The target was a TonB-dependent receptor plug domain-containing protein.

Target sequence: MKSSLLIILSATLFGCSHPHAFVLNDTEKNRYYVSEMVNKVFEENQINESPLIVINGIPFEYDKKQDTILLPLKKSDIKSLNFLNQNSSRIIYNEKENGGAIIITTKNSD

Starting minibinder sequence: QLSPKETYAFQNMLTRMVRFLELREKSDIEDDENDKQIFQLAISIIKNAKKGDIDKGLLKQLLAVIEKFEADSKENRQMAREAKQQLKKALA

Backbone model:
Amino acid sequence: MKSSLLIILSATLFGCSHPHAFVLNDTEKNRYYVSEMVNKVFEENQINESPLIVINGIPFEYDKKQDTILLPLKKSDIKSLNFLNQNSSRIIYNEKENGGAIIITTKNSD
Amino acid sequence: QLSPKETYAFQNMLTRMVRFLELREKSDIEDDENDKQIFQLAISIIKNAKKGDIDKGLLKQLLAVIEKFEADSKENRQMAREAKQQLKKALA
């Protein structure tokens, strides 16, 4: 009884999730390039754990139940990597319960 | 070179940016972080598109709204200048 209420309150304060690991199809040195930005902007409270992933303007669908999400890209394919916080993402994509967006553009290739 | 689907998607994004910037002129609420993200994204899209991929009317519309936009931070003023430069280059 003495700590039950404090434990419940503390659990809600510390009940943080972490974002998915968005990994590239690349070597170990490069595979976390996107995930590093996602983690940074998540820690800054700008996106949630399950942001939109957008590649060349097209939403990339992924299974939100999986901890690790493979992106079909090498680091060398990426020309730019941007993010939109939750408010900006809602403006651009007009989506309800939007957790922000990670915007990837790729180099023109073969 | 962007596919037709990718080109359409980028044009939709730029169209929404134009609408956002137009509506922002009428709003009492400022959000410097949104402005920064909009300019950064616009620059990225314009740099990634090949000449002719994006409708010139849309690029002119975006340039016109950015030229009227009064950025309130040094960083956002610099980003607005960069966005205008990229738009003028794409229209040349």
């Amino acid at each position: 009884m003495k700590s039950s209420l404090l434990i419940i309150l503390s659990a809600t304060l510390f009940g943080c999730s972490h974002p998915h690991a968005f990994v590239l199809n690349d070597t170990e040195k490069n595979r976390y390039y996107v995930s590093e930005m996602v983690n940074k902007v998540f820690e800054e409270n700008q996106i949630n754990e399950s942001p939109l992933i957008v590649i060349n303007g097209i939403p990339f669908e992924y299974d939100k139940k999986q901890d690790t999400i493979l992106l079909p890209l090498k680091k060398s394919d990426i020309k730019s990597l941007n993010f939109l916080n939750q408010n900006s993402s809602r403006i651009i994509y007009n989506e309800k319960e939007n957790g922000g967006a990670i915007i990837i553009t790729t180099k023109n290739s073969d | 070179q962007l596919s037709p689907k990718e080109t359409y998607a980028f044009q939709n994004m730029l169209t929404r940016m134009v609408r956002f910037l137009e509506l922002r002129e009428k709003s009492d609420i400022e959000d410097d972080e949104n402005d920064k993200q909009i300019f950064q994204l616009a620059i990225s899209i314009i740099k990634n598109a090949k000449k002719g991929d994006i409708d010139k009317g849309l690029l002119k519309q975006l340039l016109a709204v950015i030229e009227k936009f009064e950025a309130d931070s040094k960083e956002n003023r610099q980003m607005a200048r960069e966005a205008k430069q990229q738009l003028k280059k794409a229209l040349a």

All structures and outcomes here were computed predictions, and none was measured in an assay.

Round 1 made L41→T + S44→Y in the binder's second helix, where L41 lay against target L84 and I103 and S44 hydrogen-bonded to target N82. This binder was predicted to underperform the starting sequence, which remained the working design. T41 reached only target L84, and Y44 rested on target N82 without the hydrogen bond. Reduced hydrophobic cover or the missing polar contact could have been responsible.

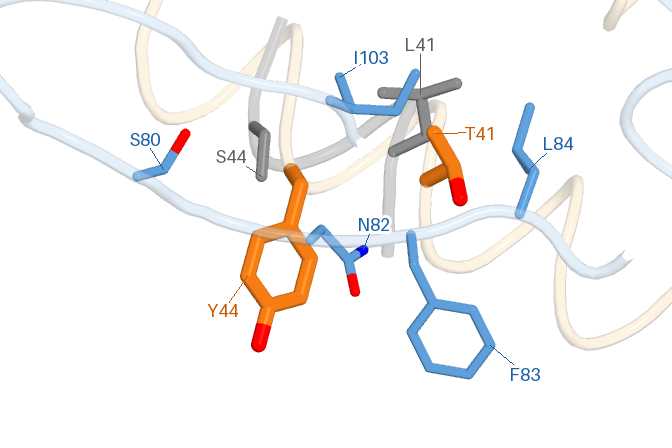
L41→T + S44→Y near target S80, N82, F83, L84 and I103, with old side chains gray, new ones orange and target residues blue. Throughout, dashed lines are the polar contacts of just the one model drawn; only those that persist from model to model count as bonds in the text.

Round 2 tried Q1→H + K47→R. The backbones of Q1 and K47 hydrogen-bonded to target N108 and K79, respectively. The predicted consequence for complex formation was a loss. R47 kept its bond, but H1 only grazed target N108, and binder Q37 lost its bond to target Q46. Neither substitution could be blamed alone.

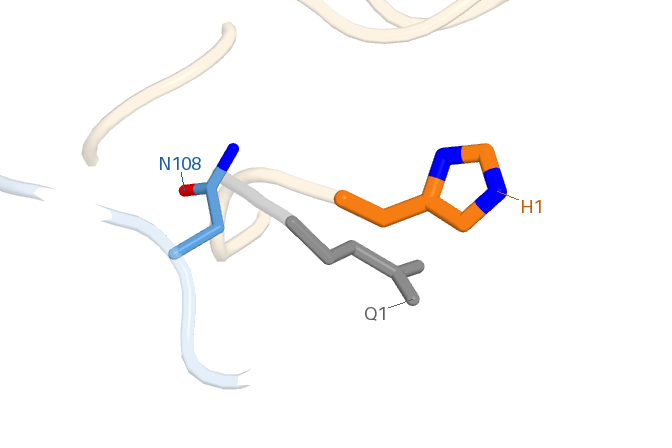
Q1→H beside target N108.

Round 3 introduced L2→F + M17→F where the binder lightly touched target N108 and I92, respectively. Predicted affinity fell far below that of the working design. The variant could not be placed reliably on the target, so crowding by either ring was only a conjecture.

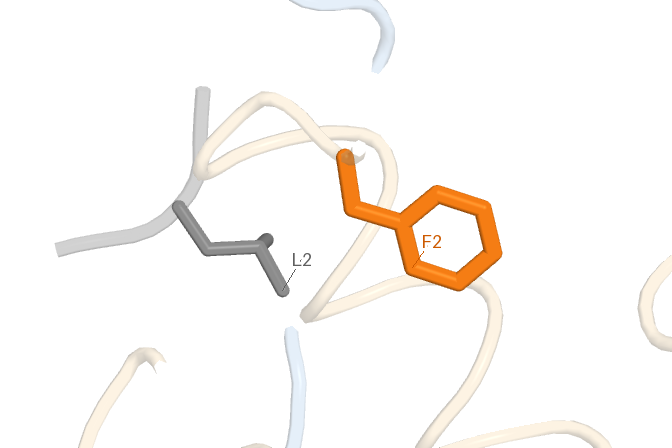
L2→F overlaid on the earlier design's pose, with no target residue near enough to draw.

Round 4 combined R16→Y + N48→R. R16 lay against target I92 and hydrogen-bonded to its backbone, while N48 rested on target K79 and T105. The pair appeared highly detrimental to predicted binding. No dependable arrangement of the complex emerged, leaving no contacts to explain the result.

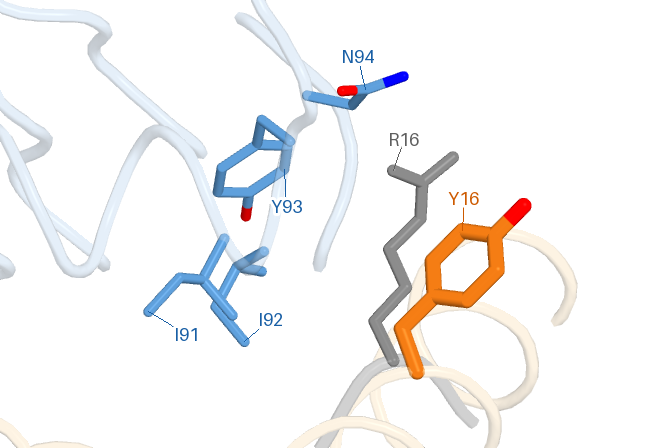
R16→Y overlaid on the earlier design's pose, near target I91, I92, Y93 and N94.

Round 5 made E6→D + A9→V in the first helix. E6 hydrogen-bonded to target N56 and touched I58 in the same loop, while A9 sat against target G57. This binder was predicted to underperform the working design by a wide margin, and its placement was uncertain. A branched valine may have been too bulky so close to the target backbone, though aspartate's shorter reach could also have mattered.

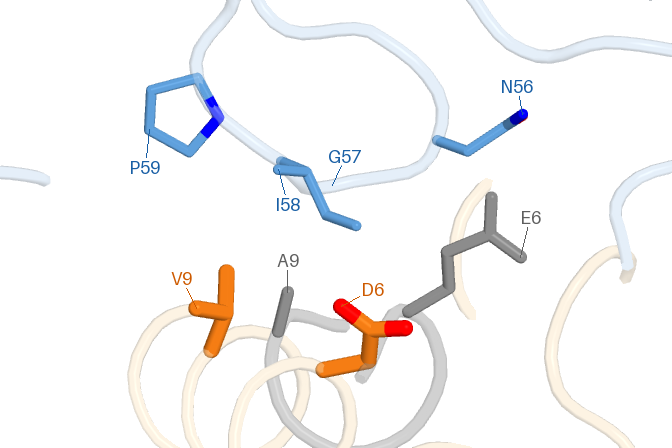
E6→D + A9→V beside target N56, G57, I58 and P59.

Round 6 tried L2→R + F10→I. L2 only brushed target N108, whereas F10 covered target N56, G57 and T105. For complex formation the prediction was a gain, and both substitutions were carried forward. R2 hydrogen-bonded to target N56 and the target backbone at T106, and lay along target N108. I10 retained only target N56. Arginine's long polar side chain plausibly suited this surface, but the smaller residue at position 10 may also have let the helices settle differently.

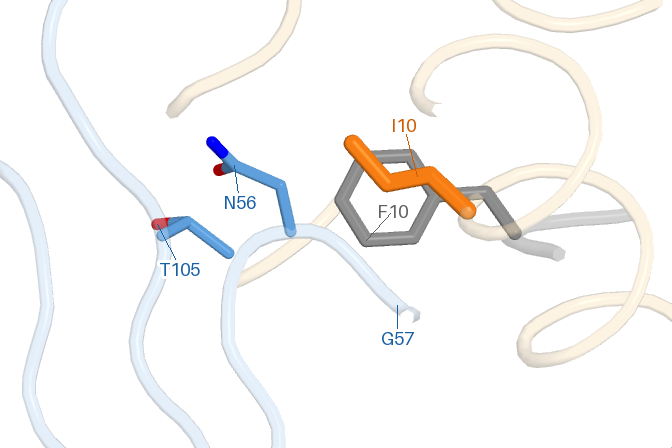
F10→I near target N56, G57 and T105.

Round 7 made R16→N alone, replacing a side chain that leaned on target I92. Modelled affinity declined from the working design. N16 still touched target I92 and even formed a hydrogen bond to its backbone, so the local contacts did not explain the decline. Arginine's length or positive charge may have been useful here.

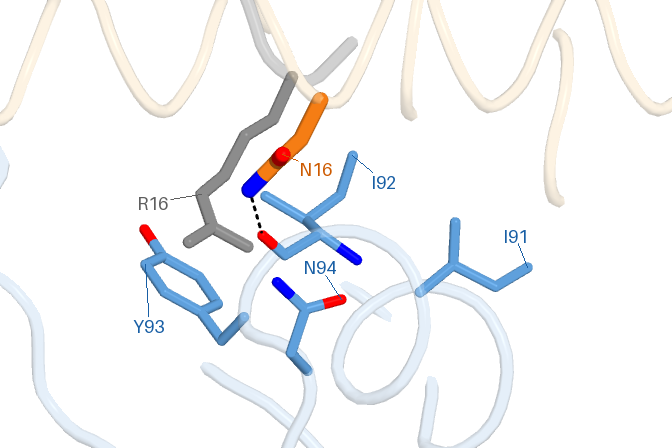
R16→N beside target I91, I92, Y93 and N94.

Round 8 introduced K26→A + N34→A. K26 had no consistent target contact, while N34 hydrogen-bonded to target N85 and S88. The pair appeared beneficial to predicted binding and joined the working design. A26 stayed clear of the target and A34 scarcely reached it, but binder R2 and Q37 gained bonds to target T106 and Q46, respectively. Alanine favors helices, and exposed hydrogen bonds often add little because water competes for them, which might explain the trade.

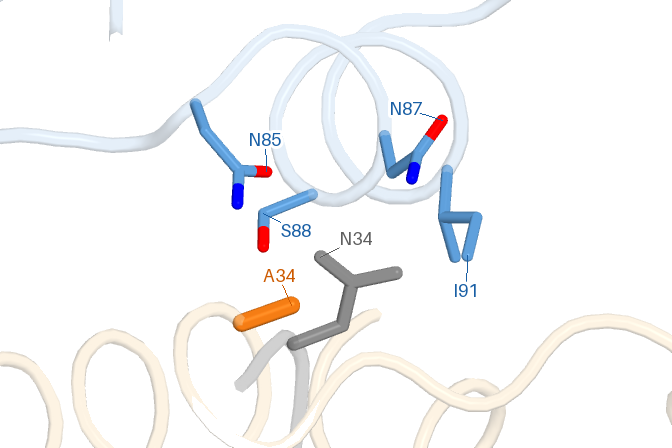
N34→A near target N85, N87, S88 and I91.

Round 9 made M13→E in the first helix, where methionine contacted target I103. The binder with this substitution was predicted to outbind the working design and replaced it. E13 lay against target G57 and Y93 and hydrogen-bonded to the tyrosine. Glutamate probably suited this spot because its carbon stem could still pack while its carboxylate accepted a hydrogen bond.

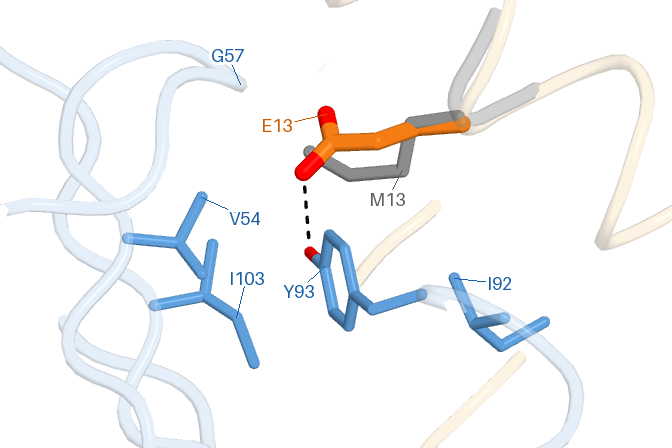
M13→E among target V54, G57, I92, Y93 and I103.

Round 10 tried Q11→N + K74→E, in the first helix and a loop, at positions with no lasting target contact. The computed effect on complex formation was a loss. Neither new residue engaged the target, although binder I10 lost contact with target N56. The cause was unclear, with weaker helix formation or altered charge both possible.

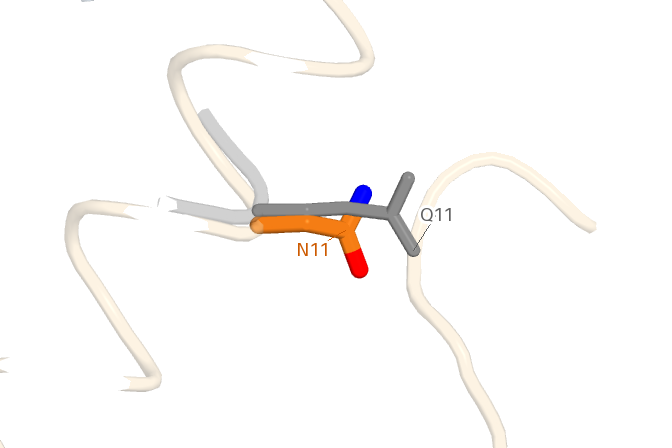
Q11→N, with no target residue within drawing distance.

Round 11 made M17→W alone, where methionine just reached target I92. Predicted affinity dropped steeply from the working design, and no reliable bound position was found. Together with round 3, this suggested that position 17 had little room for an aromatic ring, despite its light contact with the target.

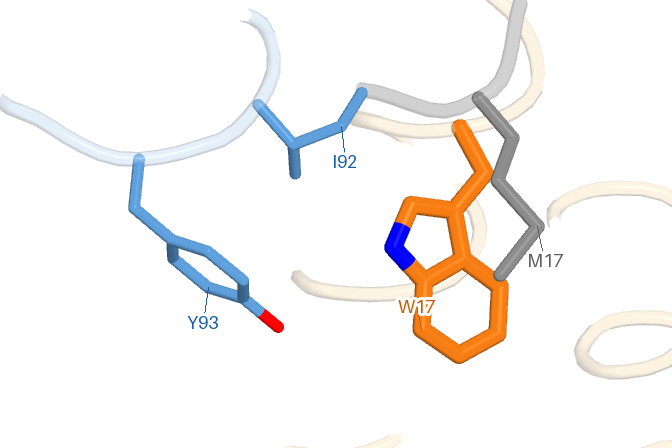
M17→W beside target I92 and Y93.

Round 12 combined M17→A + Q40→E + K50→Q. M17 and Q40 grazed target I92 and N82, respectively. K50, in a loop, touched target N108, hydrogen-bonded to the target backbone at S109 and formed a salt bridge with target D110. The set appeared strongly detrimental to modelled binding. A17 and E40 remained marginal contacts, Q50 kept only target N108, and binder R2 lost some of its hold. Removing the charge pair was a plausible cause, though it was not tested separately.

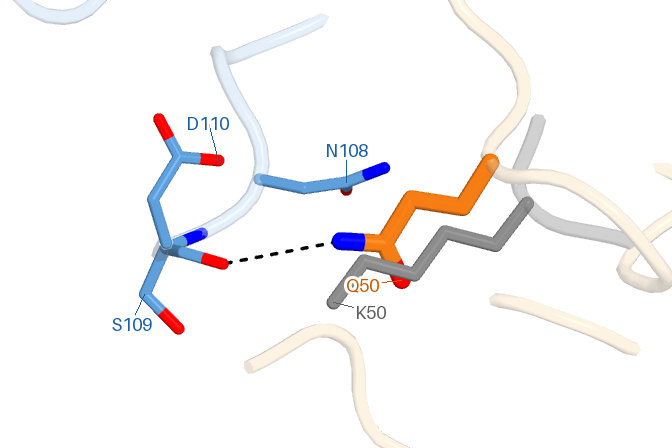
K50→Q beside target N108, S109 and D110.

Round 13 made Q1→S + F20→Y + I45→R. Q1 brushed target N108, F20 lay on target S88 and I91, and I45 had no regular target partner. This binder was predicted to outbind the working design, and all three substitutions were kept. The S1 backbone bonded to target D110, Y20 stayed on target I91, and R45 hydrogen-bonded to target T105. Binder R16 also gained a bond to the target backbone at I91. The added polar contacts probably helped, but the credit could not be divided.

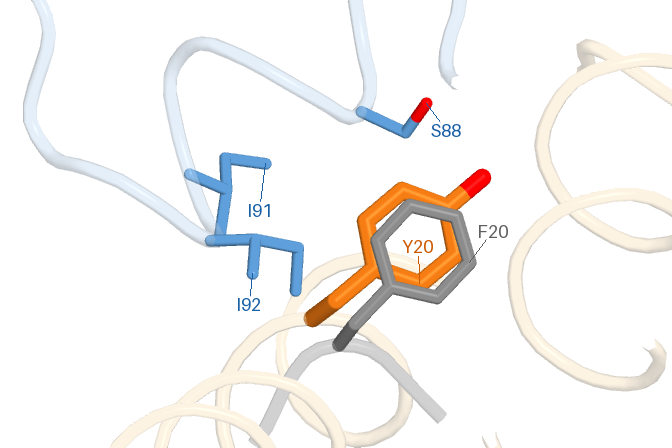
F20→Y near target S88, I91 and I92.

Round 14 tried L41→M at the leucine resting on target L84 and I103. It made essentially no difference to predicted complex formation, so leucine stayed. M41 preserved those contacts and also reached target I92 and Y93. The patch seemed to accept either hydrophobic side chain, with methionine's extra reach perhaps offset by the cost of ordering a more flexible group.

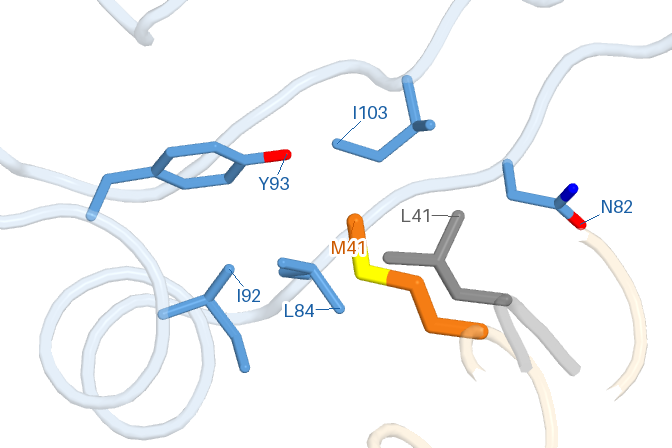
L41→M among target N82, L84, I92, Y93 and I103.

Round 15 introduced A9→Q + E33→S. A9 faced target G57 closely, while E33 skimmed target Q46 and N85. Computed affinity declined sharply from the working design. Q9 still touched target G57 and S33 bonded to target N85, but binder R2 lost its bonds to target T106 and its packing against target N56. As in round 5, a larger residue at position 9 may have displaced this end of the binder, although neither round isolated it.

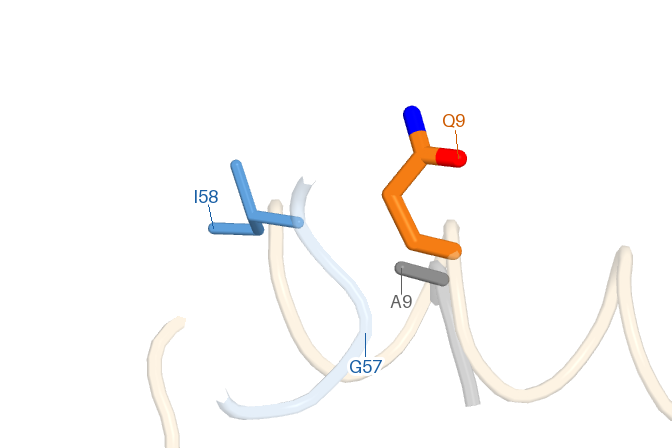
A9→Q beside target G57 and I58.

Round 16 combined Y20→A + E33→H + Q37→L. Y20 covered target I91, and E33 lightly touched target Q46 and N85. Q37 lay across target F83, L84 and N85, hydrogen-bonding to the backbone of the last. The combination appeared very harmful to predicted binding. H33 bonded to target Q46, but A20 hardly reached target I91, and L37 kept the packing without the backbone bond, which leucine's side chain cannot make. Losing the ring, the amide or both probably outweighed the new contact.

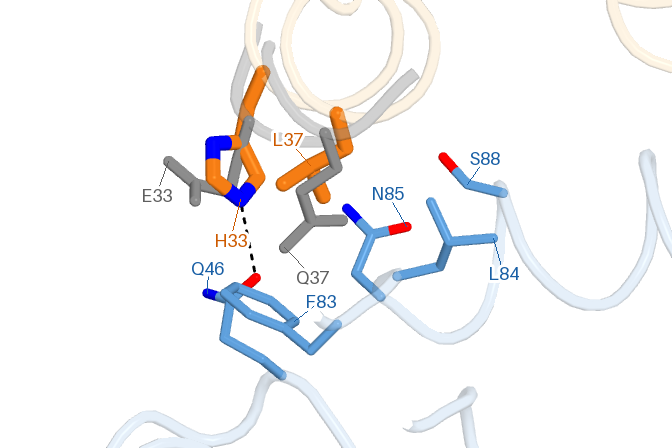
Q37→L + E33→H near target Q46, F83, L84, N85 and S88.

Round 17 made E6→Q, where glutamate rested on target N56 and I58 and hydrogen-bonded to the former. This binder was predicted to roughly match the working design, which stayed unchanged. Q6 kept the packing without the hydrogen bond, suggesting that side-chain length mattered more here than that bond or the negative charge.

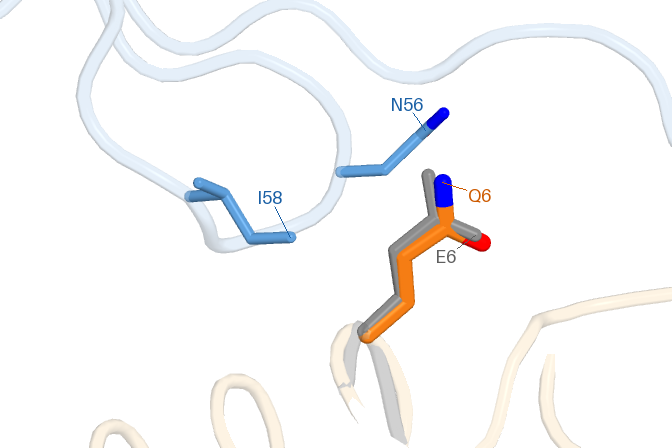
E6→Q beside target N56 and I58.

Round 18 tried R16→E + R45→F. R16 touched target I92 and bonded to the target backbone at I91, while R45 bonded to target T105. The predicted consequence for complex formation was a large loss. E16 still touched target I92 and F45 lay on target I103 and T105, but neither kept its predecessor's bond. Glutamate cannot donate a hydrogen bond to a backbone carbonyl, and round 7 had also favored arginine at position 16, yet F45 may have shared the blame.

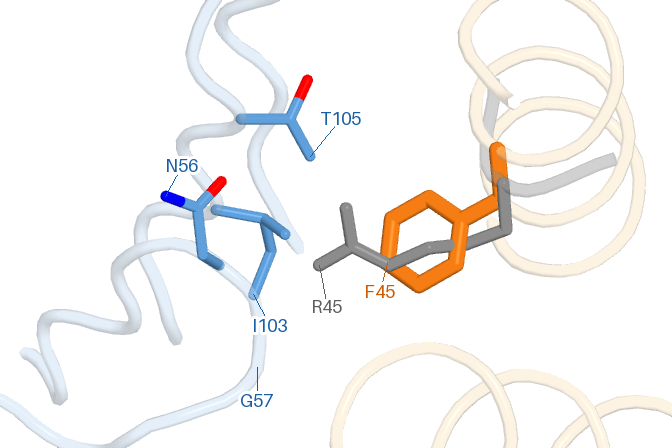
R45→F near target N56, G57, I103 and T105.

Round 19 made R2→Y + K5→D. R2 hydrogen-bonded to target N56, T106 and N108, and K5 leaned on target I58. Predicted affinity showed no real departure from the working design, which was retained. Y2 rested on target N56 without those bonds, and D5 scarcely touched target I58. New contacts of binder R16 with target N94 and binder I38 with target I91 may have compensated. The result cautioned against explaining earlier rounds through the R2 bonds alone.

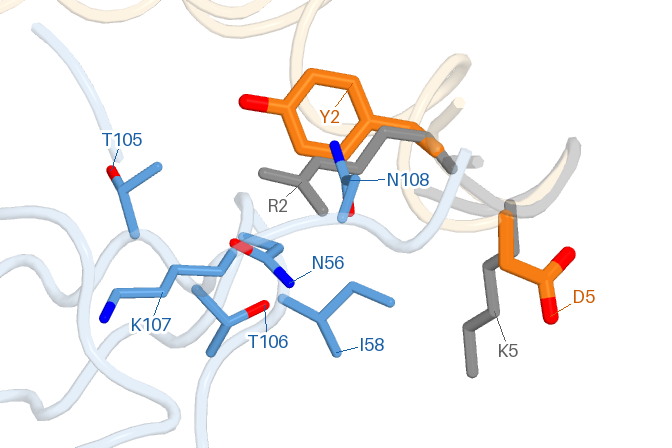
R2→Y + K5→D near target N56, I58, T105, T106, K107 and N108.

The best design was the one from round 13, predicted to bind far better than the start. It carried Q1→S + L2→R + F10→I + M13→E + F20→Y + K26→A + N34→A + I45→R.

Final sequence: SRSPKETYAIQNELTRMVRYLELREASDIEDDEADKQIFQLAISRIKNAKKGDIDKGLLKQLLAVIEKFEADSKENRQMAREAKQQLKKALA

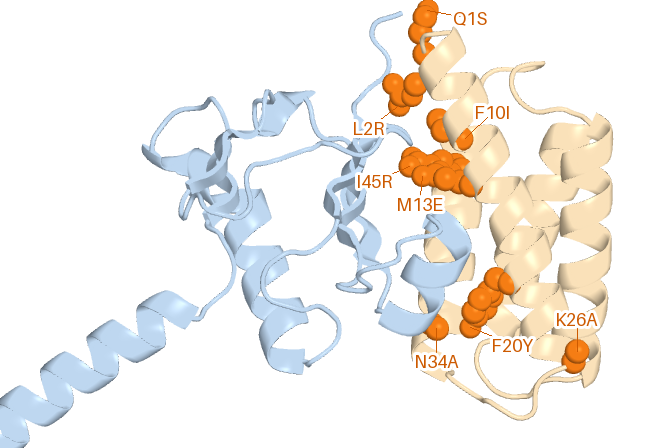
The whole final complex, with the target pale blue, the binder pale orange and side chains that differ from the start as orange spheres.

Overall, the predictions favored a binder that covered the target's hydrophobic residues and reached the polar groups around them. That meant leucine or methionine at binder position 41 over target L84 and I103, an aromatic ring at 20 over target I91, and M17 and I38 against target I92. Single substitutions gave the clearest support to glutamate at 13, bonded to target Y93, and arginine at 16, beside target I91 and I92. Combined substitutions gave less direct support to Q37 at the backbone of target N85, R45 at target T105 and a positive charge at 50 opposite target D110. Along the target loop from N56 to I58, the predictions favored alanine at binder position 9 and accepted isoleucine at 10, glutamate or glutamine at 6, and arginine or, alongside D5, tyrosine at 2. They argued against aromatic bulk at 17 and replacing R16 and, more tentatively, against enlarging A9, shortening residues 6, 20 or 41, or removing the Q37 amide or the K50 charge.